Substitutions in a minibinder directed at 2-amino-4-deoxychorismate dehydrogenase

The target is 2-amino-4-deoxychorismate dehydrogenase, with the sequence: MKVVAFNGSPRRDGNTSILIDKVLNELKKEGITTEHIHIAGGKLRGCTACYKCFETLNNKCIIECDIINNCIEKMIEADGIILGSPTYFTDVTAEMKALIDRAGFVAKANDDILKRKVGAAVVSVRRAGGIHVFDTINHFFSINQMIGVGSDYWNLGMGLDIGDVQKDAEGLRTMELLGQNMAWILKKINE

The starting minibinder has the sequence: NEAEIRRLERRRAELQAAVARTLARIKRVAKPYREVKKQNKDGSPEAQREQARLLEQRRALSAEYRALLKELGRVKSRLERAQQ

Co-folded model of the target and the binder:
């Protein structure tokens, strides 16, 4: 079994990365192969509403100059998908939104290719707005007929500066439980 | 063990080649499908039937591509563990 995580943060070693790695570490304890993909750092454009993916039907966006088609391939290979983002103006980063929109369109065009895959949101937040980011990510799971996984609270960790989420014991526990719940459902589905 | 690693490496290469061939087949069907779809906006029953046939062909190839990628992911996971 494989889980791929997509990190929308521009900070490779930042709070979002730390929270994602907490979830991935619990999955690894259960013998699940993991991958952590950083989608920031290159130029990603949003969906152009061209609808060409509905014409080509090849499981790809026609925009091939960036990492999005590699990300879609990884989603298809995986049994579980983590979308992680910091909270920027109460929502996901621009790069995470570009992935959501372009992968979402390709998936709908290609017989709901993400159907029944397991999904988990991971959010870093300074103070407020993290629940809206959590909702944005879970909307992507819902429309793709995915199985969204929760924890003992909202899938959030609190921090401002790089590494601050390490001081959020409740947030780190939430990530550990999220990973344990994700591993549990993945095992049940693949029995 | 090294025998299992070699077997998994061969299987990965076979799947990668199959993925590439299937994607190439999808690309070759894409142009005929787009042409029939342009003709069929308010098209005849014959054009509608041809569009449906091409759509089914492309969906079958797309499903094969996804199945190959899923199996490739499983082989990659097994190979990663065997190499630990």
């Amino acid at each position: 079994m494989k889980v791929v995580a997509f990190n929308g943060s521009p900070r490779r070693d930042g709070n979002t990365s730390i929270l994602i790695d907490k979830v991935l570490n619990e999955l690894k304890k259960e013998g699940i192969t993991t991958e952590h993909i950083h989608i920031a750092g290159g130029k990603l454009r949003g969906c152009t509403a061209c609808y060409k993916c509905f014409e080509t039907l090849n499981n790809k966006c026609i925009i091939e100059c960036d990492i999005i088609n590699n990300c879609i391939e990884k989603m298809i290979e995986a049994d579980g998908i983590i979308l992680g983002s910091p909270t920027y103006f109460t929502d996901v980063t621009a790069e995470m939104k570009a992935l959501i929109d372009r992968a979402g369109f390709v998936a709908k065009a290609n017989d709901d290719i993400l159907k029944r895959k397991v999904g988990a949101a991971v959010v870093s937040v300074r103070r407020a707005g993290g629940i809206h980011v959590f909702d944005t990510i879970n909307h992507f799971f819902s429309i793709n007929q995915m199985i969204g996984v929760g924890s003992d609270y909202w899938n959030l960790g609190m921090g401002l500066d790089i590494g601050d989420v390490q001081k959020d014991a409740e947030g780190l526990r939430t990530m550990e439980l999220l990973g344990q719940n994700m591993a549990w459902i993945l095992k049940k589905i693949n029995e | 063990n090294e025998a299992e690693i070699r077997r998994l490496e061969r299987r990965r290469a076979e799947l990668q080649a199959a993925v590439a061939r299937t994607l190439a087949r999808i690309k070759r069907v894409a142009k005929p499908y787009r042409e029939v779809k342009k003709q069929n906006k308010d098209g005849s029953p014959e054009a509608q039937r041809e569009q449906a046939r091409l759509l089914e062909q492309r969906r079958a190839l797309s499903a094969e591509y996804r199945a190959l990628l899923k199996e490739l992911g499983r082989v990659k996971s097994r190979l990663e563990r065997a190499q630990q």

All structures and effects on binding described here are computed predictions, not laboratory measurements.

In the first round, the binder bearing Y65L and R66Q is predicted to underperform its parent, the starting design. On the parent's second helix, Tyr65 hydrogen bonds to target Glu73, while Arg66 hydrogen bonds to target Asn59, lies against Ile76 and Ile113, and pairs with Asp111. Leucine lacks the hydroxyl and glutamine the charge, which may explain why the variant cannot be placed reliably on the target.

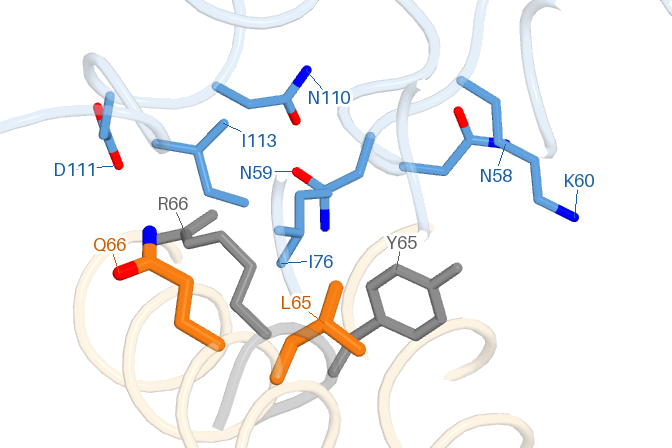
R66Q and Y65L, with old side chains in gray, new ones in orange, and target residues including Asn59, Ile76 and Asp111 in blue. The close-ups each come from a single predicted structure, whose polar contacts are dashed; only those that persist from model to model count as bonds in the text.

The second round, with L23K, L72V and S77G, seems to hurt predicted binding. The original residues only graze the target, Leu23 at its Lys60, Leu72 at its Glu77 and Ser77 around its Thr33, so lost contacts hardly explain the variant's uncertain placement. Glycine and valine may destabilize the second helix.

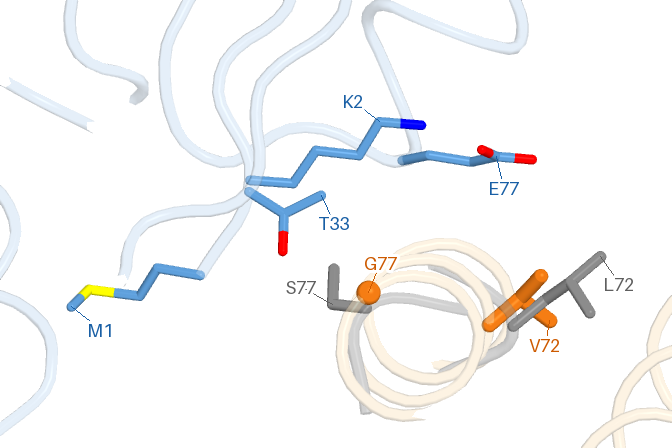
S77G and L72V beside target Met1, Lys2, Thr33 and Glu77.

With I26E, S62N, L69R and L72A, modelled engagement with the target likely fades, and no clear binding mode emerges. In the parent, Ile26 rests on target Asn58 and Leu69 on target Glu73, Ile76 and Glu77, whereas Ser62 and Leu72 make little contact. Placing charges at two packing positions is a plausible cause, though no substitution is isolated.

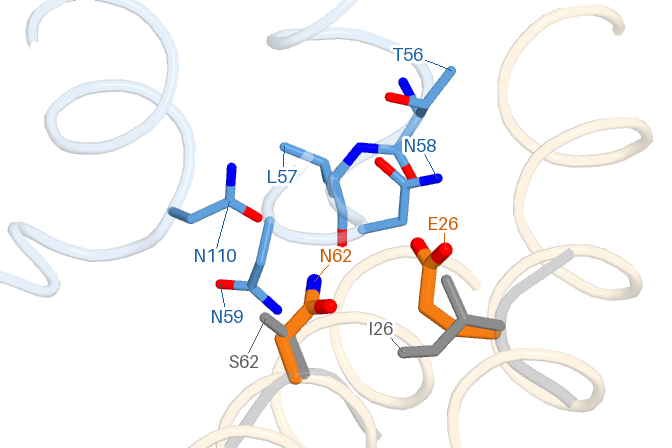
S62N and I26E superimposed on the parent's pose, near target Leu57, Asn58, Asn59 and Asn110.

The binder bearing L23I, L69M, K70Q and G73S is predicted to fall behind the parent, and its position on the target is uncertain. Glutamine cannot keep the salt bridge from binder Lys70 to target Asp79, and serine adds bulk where binder Gly73 skirts target Glu77. These effects cannot be separated from the changed hydrophobic side chains at positions 23 and 69.

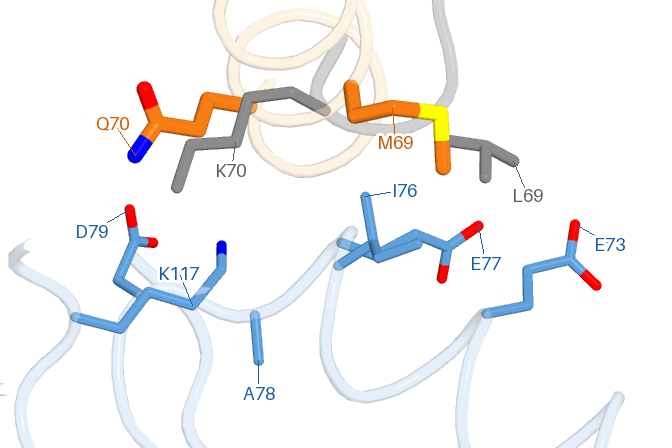
L69M and K70Q with target Glu73, Ile76, Glu77 and Asp79.

Combining R66W, S77W and E80Q appears to weaken predicted binding, leaving no dependable model of the complex. Binder Ser77 and Glu80 had only marginal contacts near target Thr33. The more evident loss is binder Arg66, whose pairing with target Asp111 a neutral, rigid tryptophan cannot reproduce.

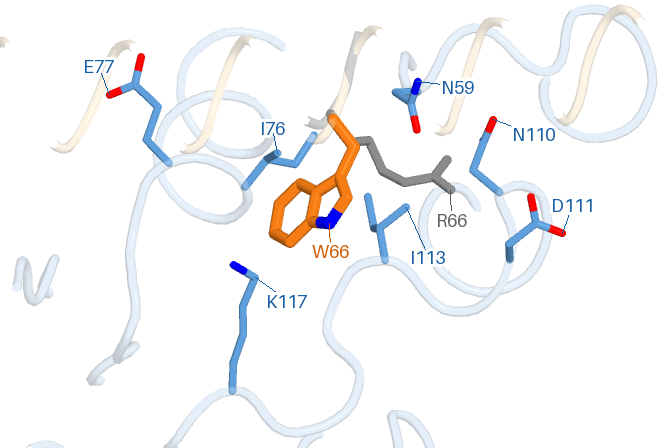
R66W superimposed on the parent's pose, among target Asn59, Ile76, Asp111 and Ile113.

For the K70W, K76Y, S77K and E80Y variant, computed engagement likely declines, and the docking is unresolved. Binder Lys70 and Lys76 had formed salt bridges with target Asp79 and Glu77, although each also sat near a target lysine. Losing those attractions may cost more than is gained by relieving the repulsion.

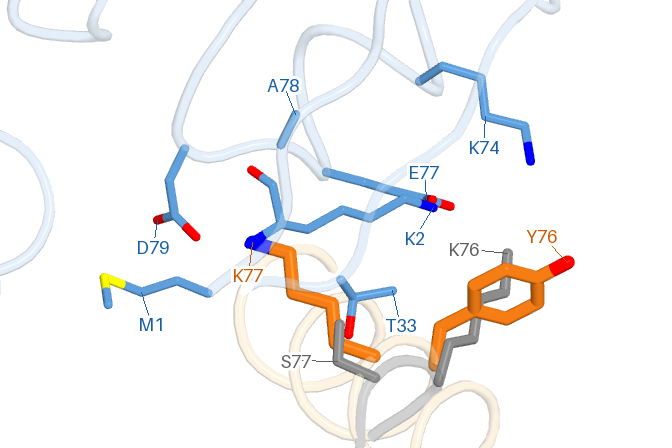
K76Y and S77K superimposed on the parent's pose, near target Lys2, Thr33, Lys74 and Glu77.

The binder bearing Y33K, L72V and K76N is predicted to perform like the parent and is not carried forward. Binder Lys33 lies against target Glu55, which tyrosine scarcely reached, and Val72 remains peripheral. Binder Asn76 trades the salt bridge to target Glu77 for a hydrogen bond and removes a positive charge near target Lys74, while binder Leu69 loses its packing against that glutamate. Gains and losses apparently cancel.

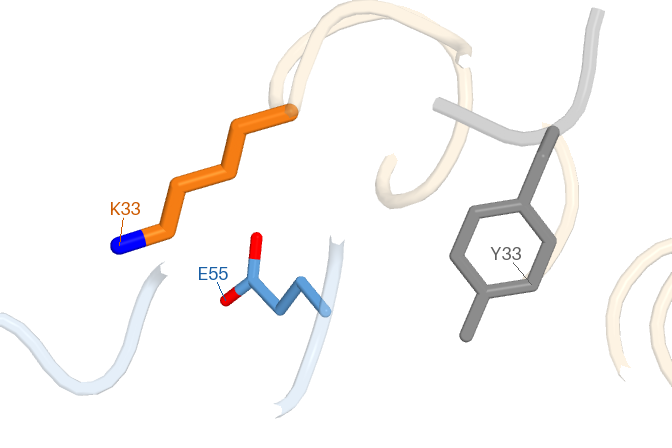
Y33K beside target Glu55, with the parent superimposed on the variant's pose.

The eighth round, with I26N, A30S, K37M and R66W, seems to impair predicted binding. Binder Ala30 and Lys37 had little or no contact, but Ile26 packed against target Asn58 and Arg66 paired with target Asp111. As in the earlier variants replacing either of these last two binder residues, no reliable complex results, and the starting design remains the parent.

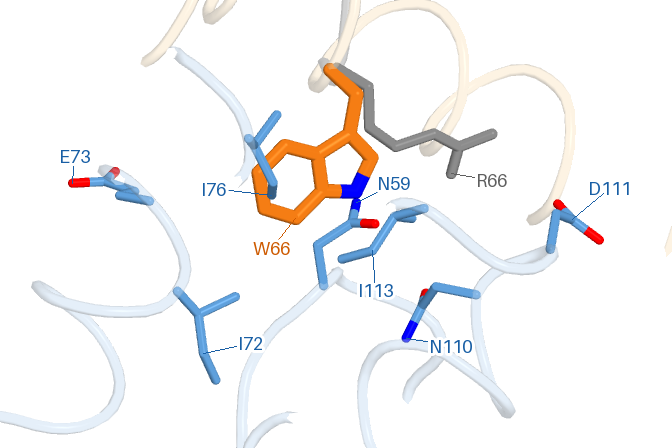
R66W superimposed on the parent's pose, with target Asn59, Glu73, Ile76 and Asp111.

With L23Q, S62N, L69M and E80Q, modelled engagement likely intensifies by a large margin, and this variant becomes the parent. Where binder Ser62 hardly reached the target's loops, Asn62 hydrogen bonds to their Asn59 and the backbone of Asn110, as suits an amide that both donates and accepts. Binder Met69 covers target Glu73, Ile76 and Glu77 as leucine did, while Gln23 stays marginal and Gln80 makes no steady contact.

Elsewhere, binder Arg34 gains a hydrogen bond to the backbone of target Glu55, Arg58 moves its backbone bond from target Thr56 to Ala109, Tyr65 reaches target Ile76, and Arg66 gives up its bond to target Asn59. Asn62 offers the clearest explanation, but S62N and L69M have each appeared in a losing variant, so any benefit seems to depend on the accompanying substitutions.

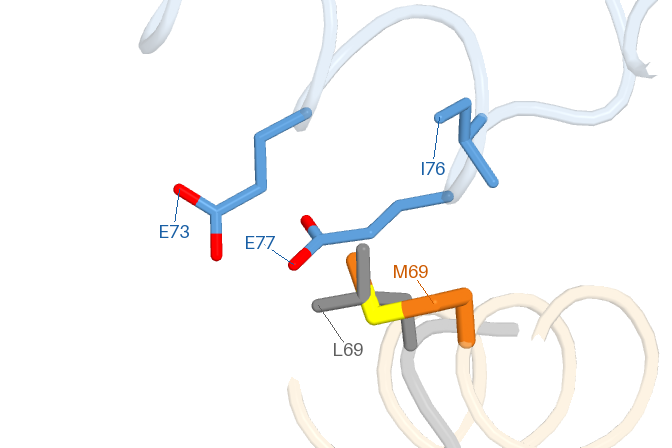
L69M against target Glu73, Ile76 and Glu77.

The binder bearing Q16E and R25E is predicted to underperform this new parent. Neither first-helix position contacts the target steadily before or after, so the contacts do not explain the result. A less positive binder may be less suited to this acidic site.

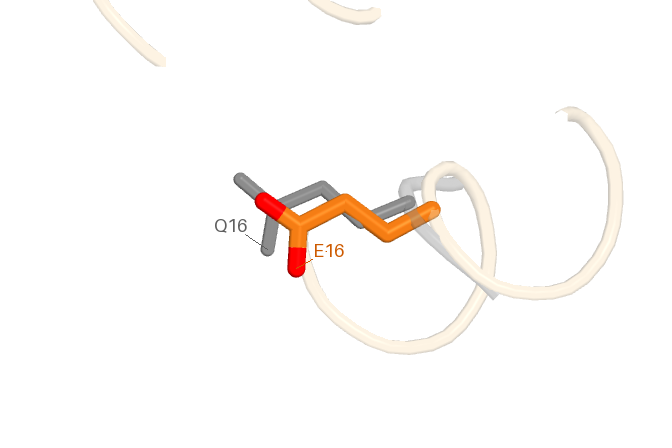
Q16E, with no target residue near enough to be drawn.

Pairing Q23K with M69L seems to hurt predicted binding severely, and the binder no longer docks convincingly. Lysine puts a positive charge where binder Gln23 brushed target Lys60, and branched leucine may fit around target Ile76 less well than flexible methionine. Leucine did pack there in the starting design, however, and the two effects are not separated.

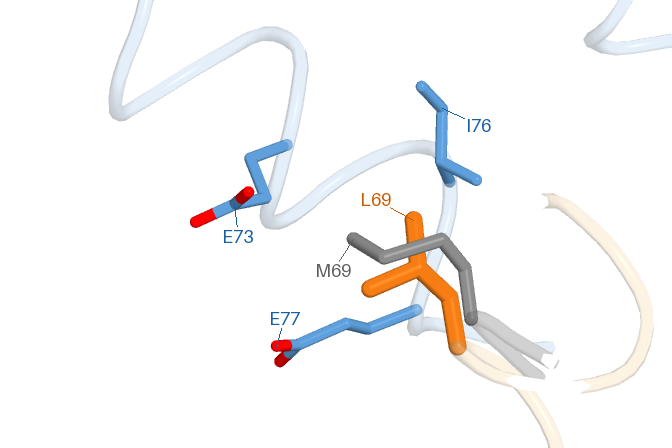
M69L against target Glu73, Ile76 and Glu77.

The I26V, R58Q and Q80R variant's computed engagement likely strengthens, and all three substitutions are carried forward. Binder Val26 settles against target Asn58, where isoleucine had only grazed Leu57. Binder Gln58 keeps the packing on target Leu57 and bonds to its backbone instead of that of Ala109. Binder Gln23 now bonds to the backbone of target Asn58 and Ala30 meets target Thr56, although Arg34 loses its backbone bond to target Glu55. A closer fit around this loop may outweigh the placement of binder Arg80 near the like charge of target Lys2.

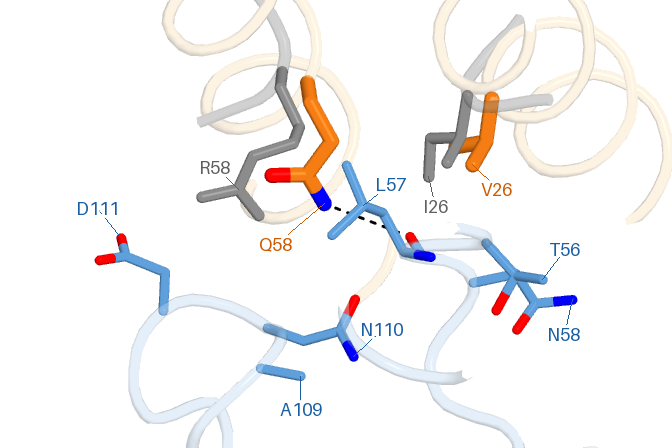
R58Q and I26V with target Thr56, Leu57, Asn58 and Ala109.

The binder bearing R34E, K37Y, R59F and Y65L is predicted to fall far below the parent, with no trustworthy placement. Binder Arg34 had formed a salt bridge with target Glu55, which glutamate would repel. Binder Tyr65 had spanned target Asn59, Ile76 and Ile113, a surface leucine may cover poorly, while Arg59 lay on target Asp111 and Lys37 was peripheral. Several losses probably combine.

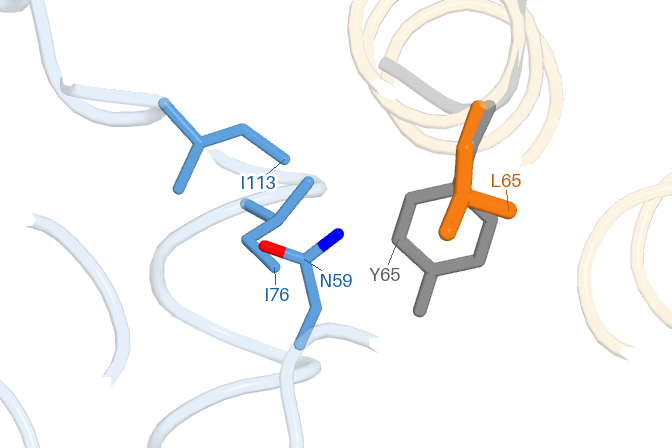
Y65L superimposed on the parent's pose, beside target Asn59, Ile76 and Ile113.

Introducing A30V and R80Q seems to help predicted binding, and the variant becomes the parent. Binder Val30 extends alanine's contact with target Thr56 to Leu57, while Gln80 removes the positive charge near target Lys2 and rests on Thr33. Binder Ser77 gains a hydrogen bond to that threonine and Arg74 meets target Met1, though Lys70 loses its salt bridge to target Asp79. Fuller packing and reduced repulsion may both contribute.

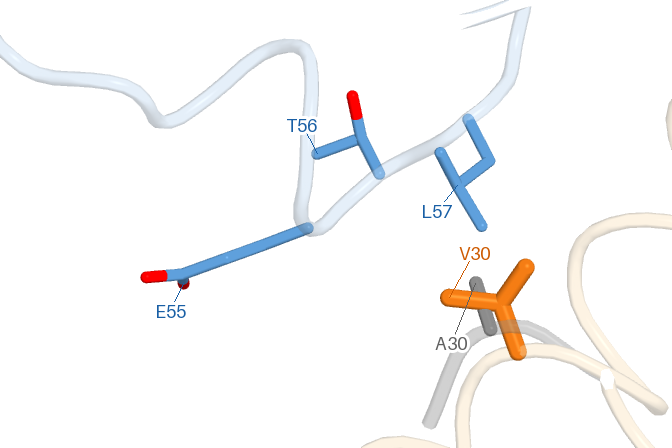
A30V beside target Glu55, Thr56 and Leu57.

With N62W and S77W, modelled engagement likely fades sharply. Binder Trp62 lies against target Asn110 and Asp111, and Trp77 against target Lys2 and Thr33, but the hydrogen bonds of both original residues disappear. The binder shifts, forming some new contacts while its Val30, Tyr33 and Arg34 lose their packing on target Thr56, Leu57 and Glu55, respectively. The rings appear too bulky for the parent's arrangement.

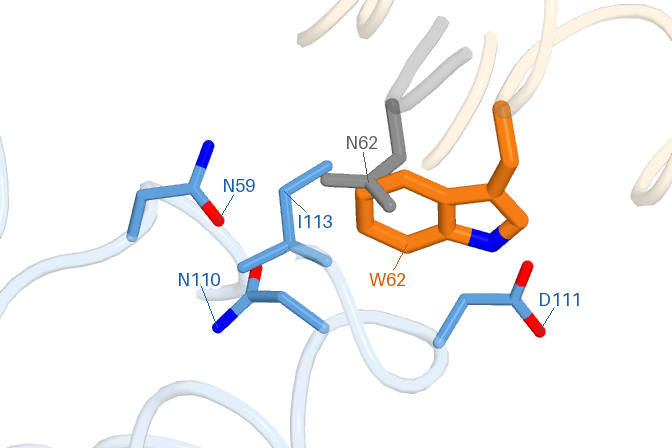
N62W among target Asn59, Asn110, Asp111 and Ile113.

The binder bearing Q23M, R59F and L72I is predicted to underperform the parent. Binder Met23 touches target Asn58 but cannot donate glutamine's hydrogen bond to its backbone. Binder Phe59 still lies on target Asp111, now without a complementary charge, and position 72 remains marginal. Packing alone seems a poor replacement for these polar groups.

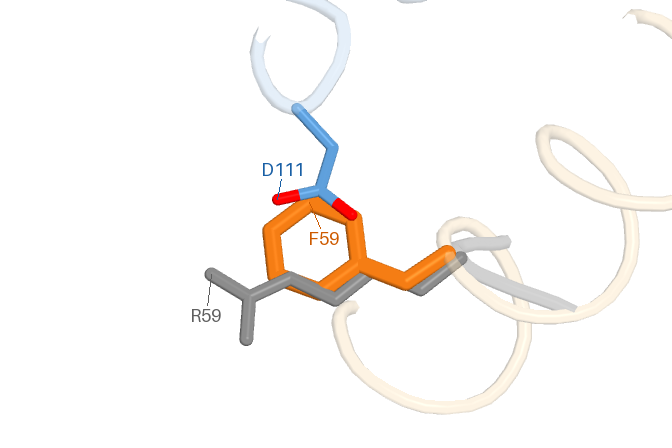
R59F beside target Asp111.

The best design comes from the fourteenth round and is predicted to bind far better than the start, in a confidently modelled complex. It carries L23Q, I26V, A30V, R58Q, S62N, L69M and E80Q: NEAEIRRLERRRAELQAAVARTQARVKRVVKPYREVKKQNKDGSPEAQREQARLLEQQRALNAEYRALMKELGRVKSRLQRAQQ

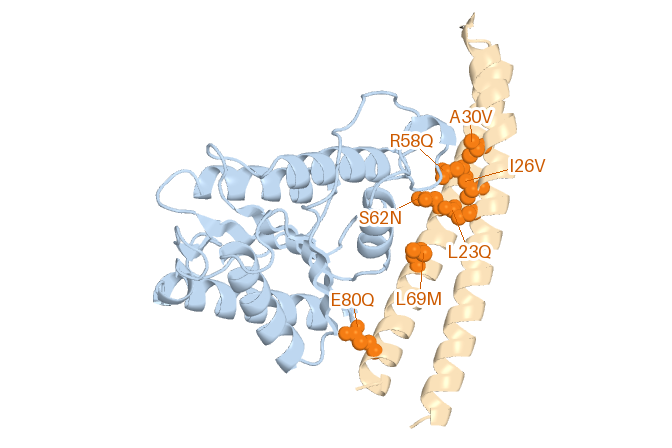
The whole final complex, with the target in pale blue, the binder in pale orange, and side chains that differ from the start as orange spheres.

The predictions favor a binder that fits closely around target residues Glu55 to Asn59. Amides at binder positions 23, 58 and 62 bond to the target backbone at Asn58, Leu57 and Asn110, respectively, with Asn62 also reaching target Asn59. Compact Val30 and aromatic Tyr33 on the binder add packing against target Leu57. Around target Ile76 and Ile113, the favored binder side chains are an aromatic at 65, arginine at 66 and a flexible hydrophobe at 69. Basic residues at binder positions 34, 59, 74 and 76 face target Glu55, Asp111, Asp79 and Glu77, although asparagine appears tolerable at 76, and neutral polar residues at 77 and 80 suit target Thr33.

Because every round combines substitutions, these preferences remain inferences. Taken together, the predictions disfavor tryptophan at binder positions 62, 66 and 77, leucine in place of Tyr65, like charges opposite target Glu55, Lys60 or Lys2, and the exchange of hydrogen-bonding side chains for hydrophobic bulk.